# Interface review: a two-helix binder for a mycobacterial PE domain-containing protein

A tryptophan, the only one in the target sequence, marks one end of a long helical site on a PE domain-containing protein from Mycobacteriaceae. From there the site runs along a strip of mostly hydrophobic side chains, edged with charged ones.

Target sequence: MANDQQVQVDHDEVKEWARRSDAIHDEFNEALSLIDEAVAEIIAEASKYTENGAPAPIYVNTVEQSKIAAGHLKEQIAKHQQNMKQDSESVLNYSEKVKEEAVESGARVASTDTHVTI

The starting design is a 64-residue minibinder with two helices: NSFLESFKEYEKSFKNSLKSLIADFAKIIKDLLKAGAFVLSEEETEKVTKILDDLEEGVKELVN

The predicted pose of the binder on its target:
């Protein structure tokens, strides 16, 4: 057992956090659905006693603002999801490259780039 | 195992951002209700408020 284990990438832990990242991504998808449902319920309450089932005239602007705000919220959530997914894939790719190079040699840290002076 | 700890902090940041965005959305709508911008009946106001409260709670359970 070498002390060098403190500086090496634990590939099993990287795979575990990639799995957790996917689970969080799925949770964000469910949150997007909950947002859609909440907006739909607000619209239904604003329309509940109207003549034609549309939102009552005094609520139309409010319903429109709720839909706009929800759209912006969902867009921000989706950007966070995409960023997390891309980061997760990048870390997995890096972990695989490090694992492959560690198999080649025990002294991968002493690569030729550490002292190049050009 | 600072690599996994760095990821846990990163995950926490994403989850906190989601909760904060949901809370801000709910607060905006509730504040508009209180200001009379929606002009809902007392019963309708309570139902919309409950919908927003249920959304916040649902998101908290999802990510916590």
């Amino acid at each position: 057992m070498a002390n060098d284990q403190q500086v090496q990438v634990d590939h099993d832990e990287v795979k575990e956090w990639a799995r957790r990242s996917d689970a969080i991504h799925d949770e964000f998808n469910e949150a997007l659905s909950l947002i859609d449902e909440a907006v739909a319920e607000i619209i239904a309450e604003a329309s509940k006693y109207t003549e034609n089932g549309a939102p009552a005239p005094i609520y139309v602007n409010t319903v429109e603002q709720s839909k706009i705000a929800a759209g912006h919220l969902k867009e921000q959530i989706a950007k966070h999801q995409q960023n997390m997914k891309q980061d997760s894939e990048s870390v997995l790719n890096y972990s695989e490259k490090v694992k492959e190079e560690a198999v080649e040699s025990g002294a991968r840290v002493a690569s030729t780039d550490t002292h190049v002076t050009i | 195992n600072s690599f996994l700890e760095s990821f846990k902090e990163y995950e926490k940041s994403f989850k906190n951002s989601l909760k904060s965005l949901i809370a801000d959305f709910a607060k905006i709508i509730k504040d508009l209700l209180k200001a009379g911008a929606f002009v809902l009946s007392e019963e309708e106001t309570e139902k919309v408020t409950k919908i927003l409260d249920d959304l916040e709670e649902g998101v908290k359970e999802l990510v916590n």

All structures and binding outcomes here are computed, and none has been checked by experiment. Each step makes one replacement in the best design so far, and "position" always refers to the binder.

## The middle of helix 1

The first step is S to A at position 17. The starting design has no reliably modeled pose, so the serine's contacts are unknown. Taken alone, the alanine variant may well bind the target far more tightly than the start. A pose now emerges, with the alanine just grazing target H80. So light a contact hardly explains the gain, and alanine's stronger preference for a helix may be steadying helix 1. This replacement is carried forward.

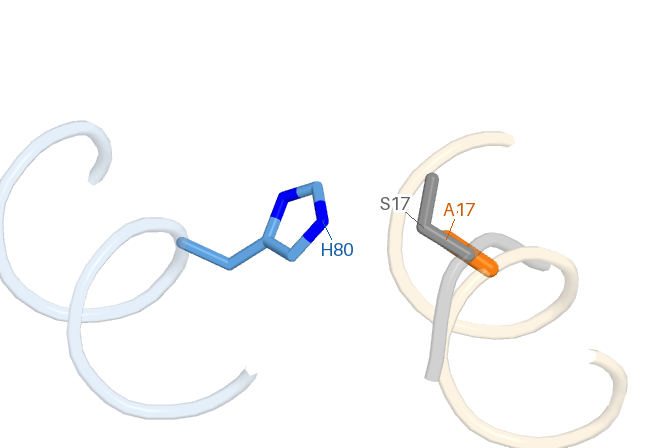
S to A at position 17 beside target H80, with the old side chain in gray, the new one in orange and the target's residues in blue. Dashes in these pictures mark polar contacts in a single prediction; the discussion ignores those that don't recur across predictions.

Next comes L to F at position 18, where the leucine nestles against target F28, A31 and I77. If we introduce phenylalanine, what we expect to see is much looser binding. The binder can no longer be placed with confidence, perhaps because a space that suits leucine cannot take a larger, rigid ring. Leucine stays.

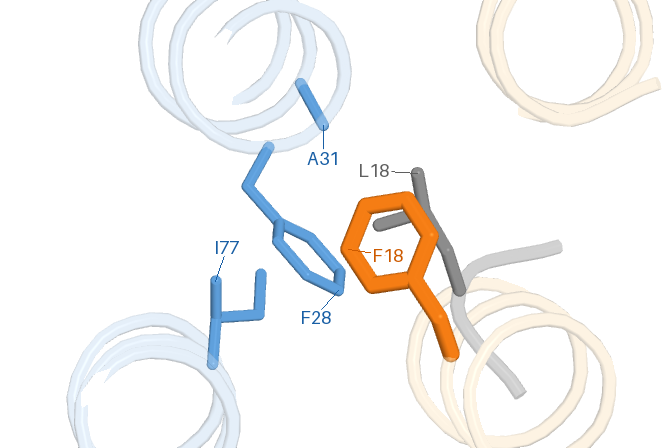
L to F at position 18, with target F28, A31 and I77.

F to A at position 14 removes a ring that rests on target F28, H80 and M84. The alanine variant is predicted to be little different in binding from the best design so far. Alanine only brushes those residues and target I24, while binder F3 loses its contact with target E13 and binder L4 with target W17. The ring apparently contributes less than its contacts suggest, but with nothing gained, phenylalanine is retained.

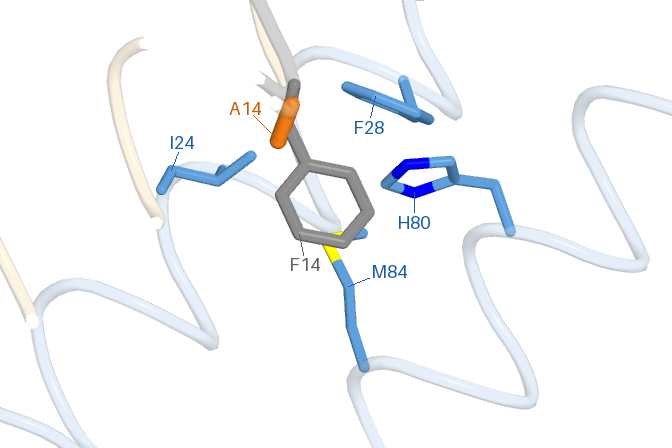
F to A at position 14, with target I24, F28, H80 and M84.

## Helix 1 toward the connecting loop

I to H at position 29 changes a side chain that lies against target S66. Probably, histidine leaves the binder holding the target far less tightly. No dependable pose results. Although the neighboring target residue is polar, this spot seems to need a hydrophobic side chain, and histidine may be costly to bury. The replacement is dropped.

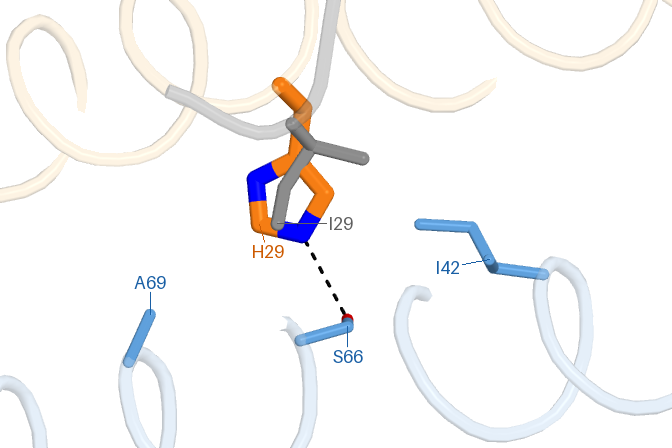
I to H at position 29, with target I42, S66 and A69.

F to Y at position 25 adds a hydroxyl to the ring that covers target A69, A70 and L73. On its own, tyrosine is predicted to make binding much less tight. The ring keeps those contacts and the hydroxyl forms a hydrogen bond to the backbone of target S66. Farther off, binder E11 gains a salt bridge to target R20, while binder F3 and F7 lose their packing against target E13 and R20, respectively. The fit may be so close that making room for a hydroxyl disturbs the seating of the helix. Phenylalanine stays.

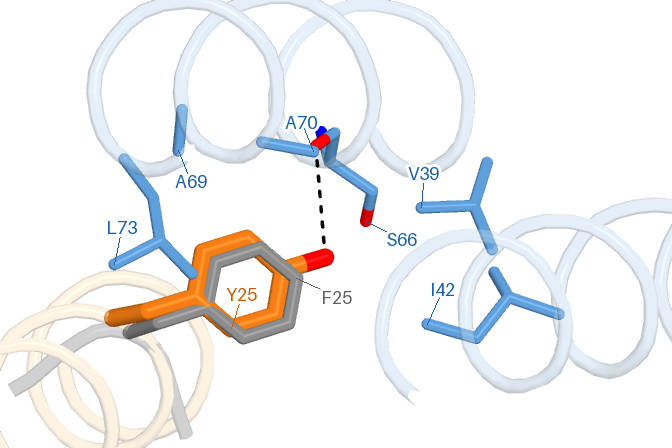
F to Y at position 25, with target S66, A69, A70 and L73.

## Around target E27

L to H at position 62, near the end of helix 2, alters a contact with target E27, E30 and A31. If we introduce histidine, the prediction is far looser binding. The complex has no well-defined arrangement. Leucine probably covers the alanine and the nonpolar stems of the glutamates, a job that suits a polar side chain poorly, and it is kept.

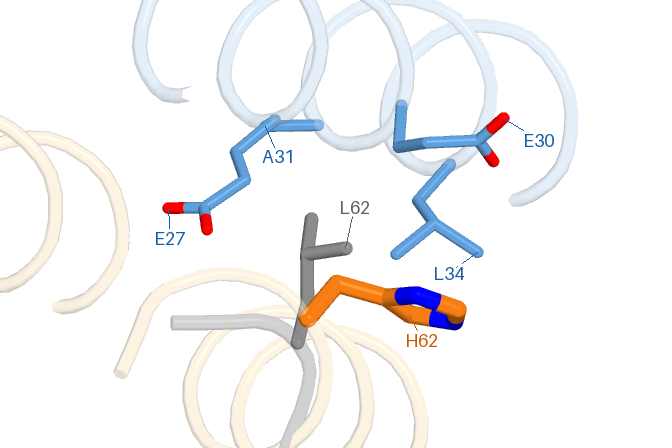
L to H at position 62, with target E27, E30, A31 and L34.

On helix 1, K to L at position 15 replaces a lysine that forms a salt bridge with target E27. The leucine variant is computed to be a much weaker binder than the best design so far. It yields no trustworthy pose. Leucine cannot pair with the acid, and losing the positive charge beside this acidic patch is a plausible cause. Lysine remains.

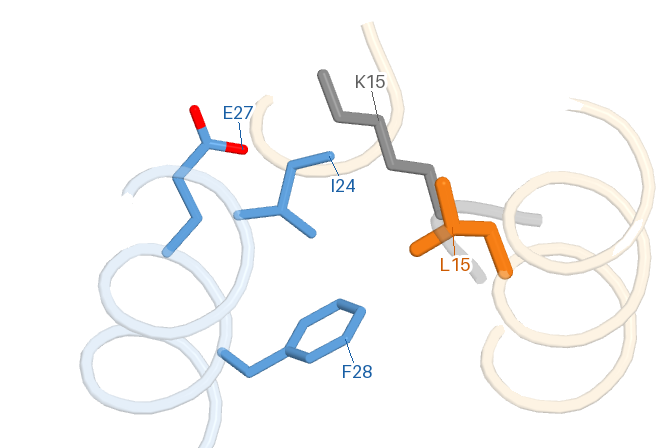
K to L at position 15, with target I24, E27 and F28.

K to Y at position 15 exchanges the same partner of target E27 for an aromatic ring with a hydroxyl. In all likelihood, tyrosine leaves the binder attached far less tightly. The pose is again uncertain. A possible hydrogen bond seems no substitute for lysine's charge and flexible reach, which both replacements lack, so lysine is kept.

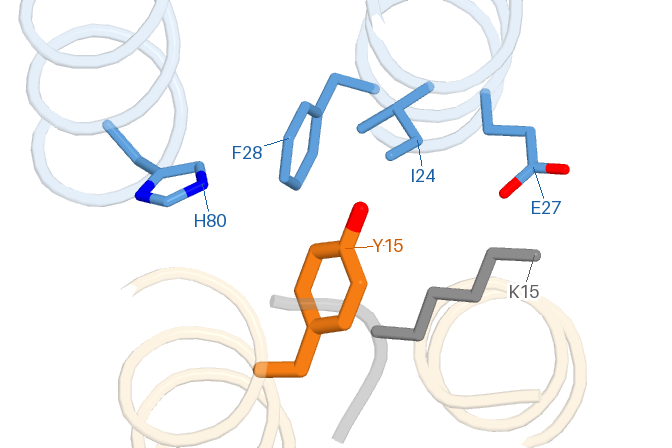
K to Y at position 15, with target I24, E27, F28 and H80.

## The middle of helix 2

L to P at position 55 changes a leucine seated on target L34, I35 and A38. Taken alone, the proline variant may well bind far less tightly. No convincing complex is modeled. Proline offers less hydrophobic surface and lacks the backbone NH that a helix uses for hydrogen bonding, so both packing and shape probably suffer. It is not adopted.

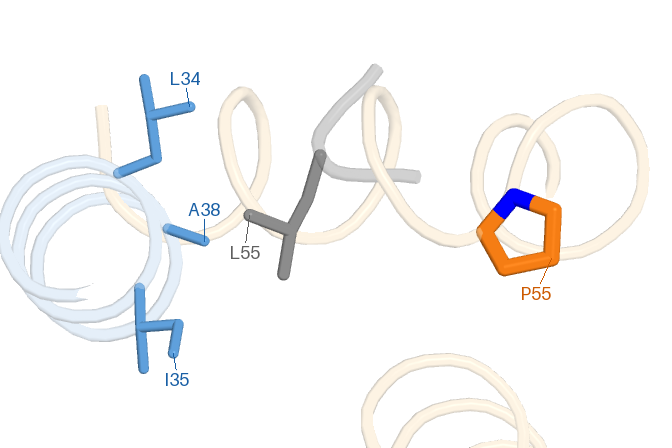
L to P at position 55, with target L34, I35 and A38.

## Near target W17 and R20

F to N at position 3 replaces a ring in contact with target E13, V14 and W17. With asparagine introduced, we expect much looser binding. The new side chain merely skims target Q8. Binder L4 comes away from target E16 and W17, and binder F7 from target I24, although binder E11 gains a salt bridge with target R20. Phenylalanine appears to pin down this whole end of helix 1, and it stays.

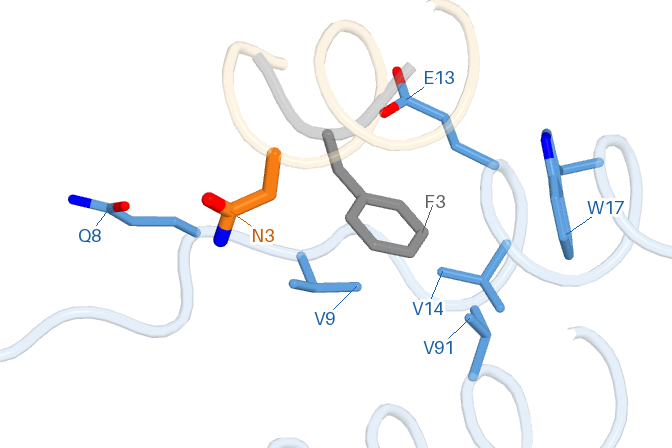
F to N at position 3, with target Q8, E13, V14 and W17.

K to D at position 8 reverses the charge of a residue with no consistent target contact. The aspartate variant is predicted to be a stronger binder than the best design so far. Aspartate forms a salt bridge with target R20, as does binder E11, and binder K47 pairs with target E45. Putting an acid in place of a base near the arginine likely makes the two surfaces more complementary in charge. The aspartate is carried forward alongside binder A17.

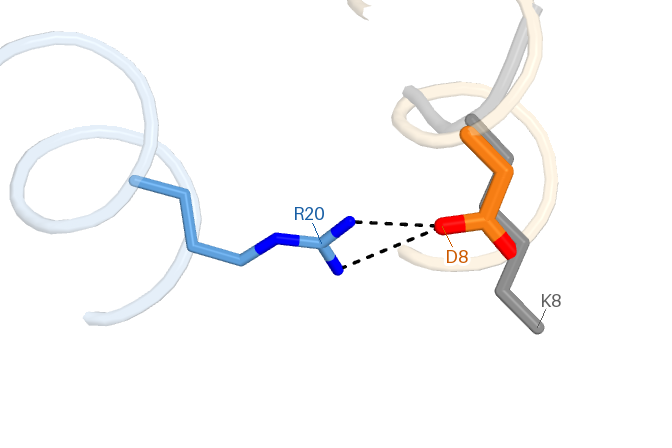
K to D at position 8, with target R20.

## Along target A69 to M84

L to I at position 21 rearranges a side chain that leans on target L73 and Q76. Probably, isoleucine leaves the binder gripping much less tightly. It keeps both contacts and adds target I77, but neighboring binder I22 loses target L73. Branching next to the backbone may upset the local packing or the helix, though the contacts alone do not explain so large a drop. Leucine is retained.

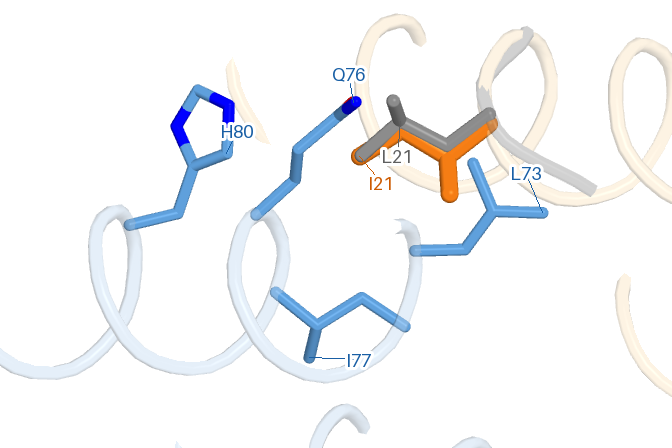
L to I at position 21, with target L73, Q76, I77 and H80.

F to M at position 25 returns to the ring over target A69, A70 and L73. By itself, methionine may well make binding far less tight. It reaches the same residues, so the difference presumably lies in the quality of the fit. A flexible chain may cover the shallow alanine surface less well than a flat ring. The ring stays.

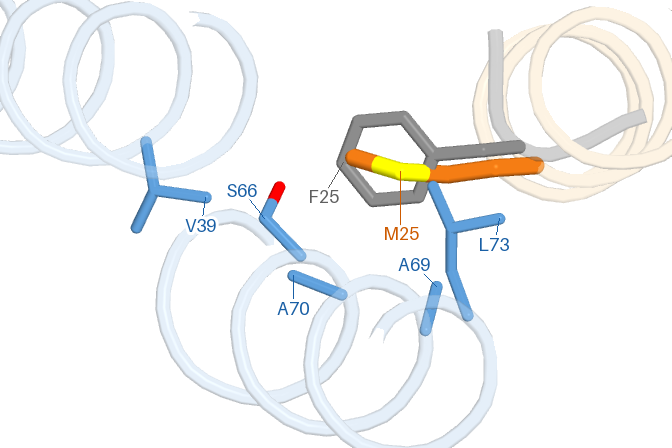
F to M at position 25, with target A69, A70 and L73.

F to Q at position 14 puts an amide where phenylalanine meets target F28, H80 and M84. If we introduce glutamine, what we expect is roughly steady binding. It donates or accepts a hydrogen bond with target H80 and still lies against target M84. Together with the alanine result, this suggests that the position depends little on an aromatic ring. The best design so far is unchanged.

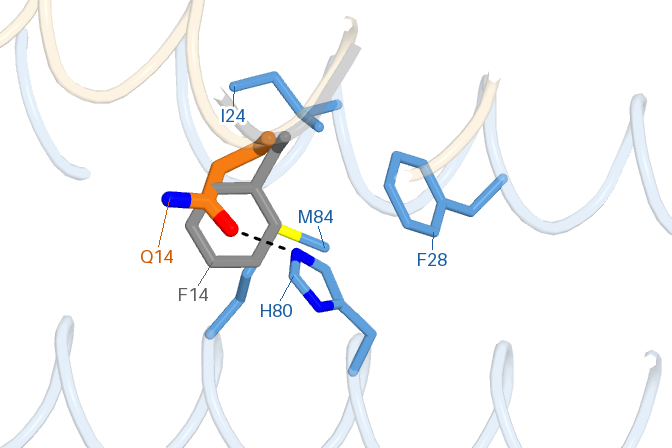
F to Q at position 14, with target F28, H80 and M84.

F to N at position 25 sets a small polar residue in place of the ring on target A69, A70 and L73. The asparagine variant is modeled as a much weaker binder. Of those contacts, only target L73 remains. Binder I29, L32 and V48 lose target S66, Q65 and I42, respectively, while binder F38 picks up target Q65. Considered with tyrosine and methionine, this points to a need for phenylalanine's particular shape and nonpolar surface. Asparagine is set aside.

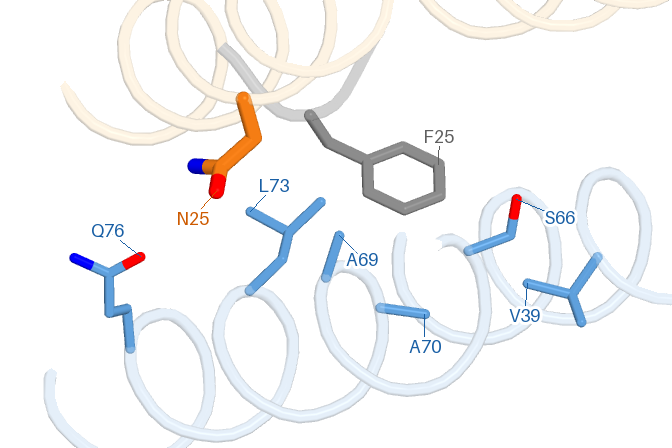
F to N at position 25, with target S66, A69, A70 and L73.

## The ends of helix 2

E to F at position 44 replaces a glutamate that rests against target Y59 and forms a hydrogen bond to it. Most likely, phenylalanine leaves the binder holding the target more tightly. The ring settles among target E45, A46, Y59 and T62, and binder S41 now supplies a hydrogen bond to target Y59.

The nearby charges also trade partners. Binder K47 gives up both its salt bridge to target E45 and its like-charge approach to target K48, while binder E43 pairs with target K48 and comes close to the similarly charged target E45. Those changes may roughly cancel, leaving the broader packing as the likely benefit. The phenylalanine is carried forward with binder D8 and A17.

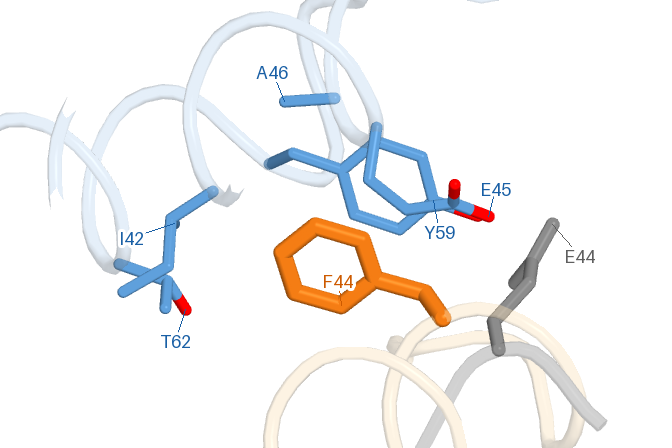
E to F at position 44, with target E45, A46, Y59 and T62.

L to S at position 62 shortens the side chain lying across target E27, E30 and A31. Taken alone, the serine variant may well bind far less tightly than the best design so far. Serine makes a hydrogen bond to target E27, and the binder moves on the target. Binder L18 loses target A31, and binder I22 loses target I35 and L73. Binder F25, I29 and F38 newly meet target I35, I42 and A46, respectively. As with histidine, a polar residue seems unable to hold this end in place. Leucine stays.

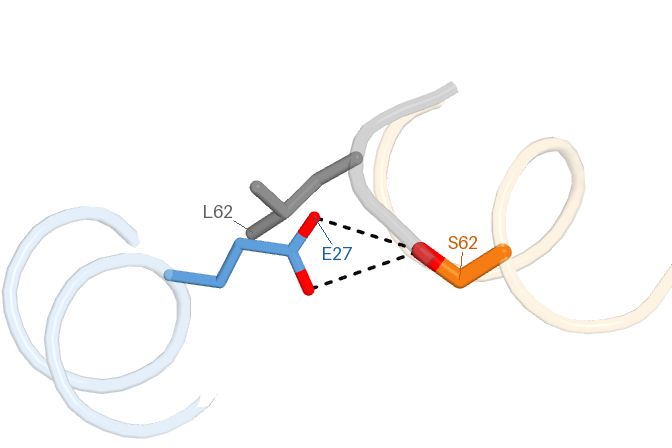
L to S at position 62, with target E27.

## The binder's amino-terminal end

F to W at position 7 enlarges a ring that touches target W17, R20, S21 and I24. If we introduce tryptophan, predicted binding holds about steady. Of those partners it keeps only target W17, and binder K15 loses its salt bridge to target E27. The contacts do not explain why this costs so little, though the result hints that the lysine's value goes beyond that one pairing. Phenylalanine is kept.

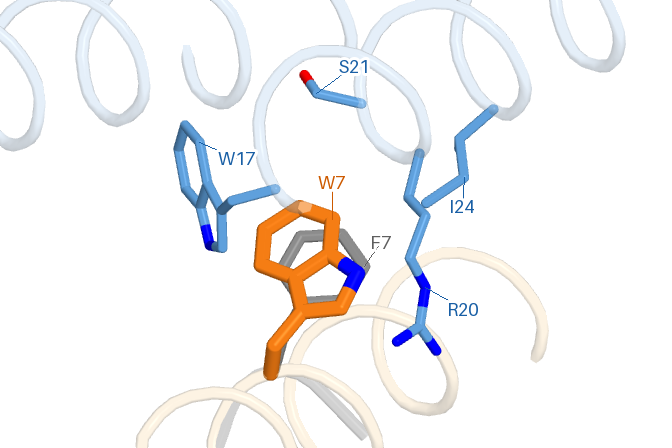
F to W at position 7, with target W17, R20, S21 and I24.

N to Y at position 1 changes the loop residue at the tip of the binder, which has no lasting contact with the target. The tyrosine variant is expected to be much the same in binding as the best design so far. The ring makes glancing contact with target T114, and binder V39 loses target I58. A chain end is probably too mobile to gain much from such a touch, and asparagine remains.

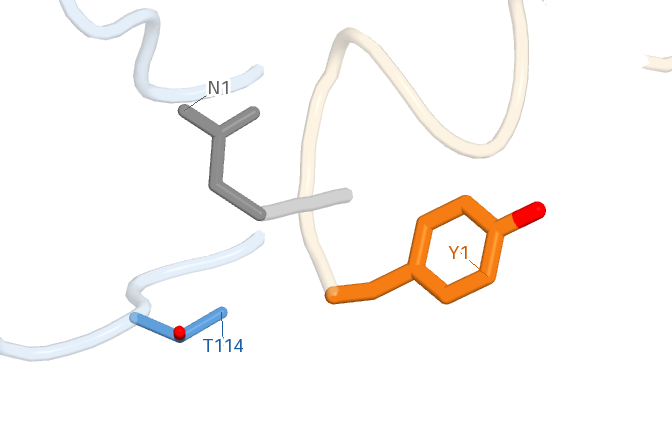
N to Y at position 1, with target T114.

## The whole interface

The best design overall combines S to A at position 17, K to D at position 8 and E to F at position 44. Its interface is modeled with confidence, and it is predicted to bind far better than the start.

Final sequence: NSFLESFDEYEKSFKNALKSLIADFAKIIKDLLKAGAFVLSEEFTEKVTKILDDLEEGVKELVN

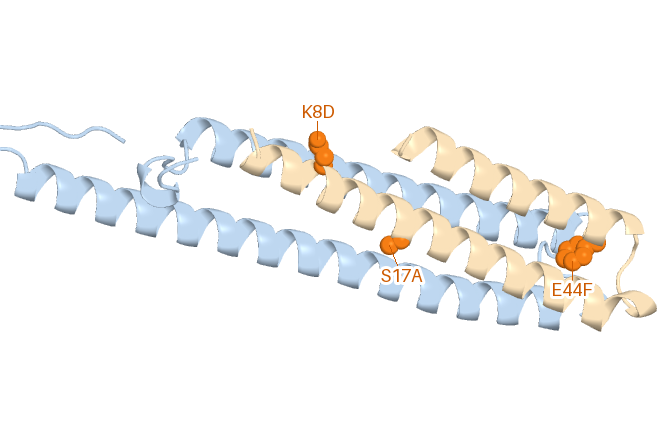
The whole final complex, with the target in pale blue, the binder in pale orange and the side chains that differ from the start as orange spheres.

The predictions favor a closely fitted hydrophobic face spanning both binder helices. Phenylalanine suits position 3 beside target W17, position 25 over target A69, A70 and L73, and position 44 against target Y59. Leucine is preferred at positions 18, 21, 55 and 62, and isoleucine at 29, over the alternatives tried.

Around that face, they favor alanine over serine at position 17, an acid at position 8 facing target R20, and lysine at position 15 near target E27. Positions 1, 7 and 14 tolerate the replacements tried and look like the places with most freedom.

The predictions argue against polar residues at the hydrophobic anchors, even when a new hydrogen bond forms, and against proline within helix 2 or an uncharged residue at position 15. At positions 18, 21 and 25, even a change from one hydrophobic shape to another carries a large predicted cost.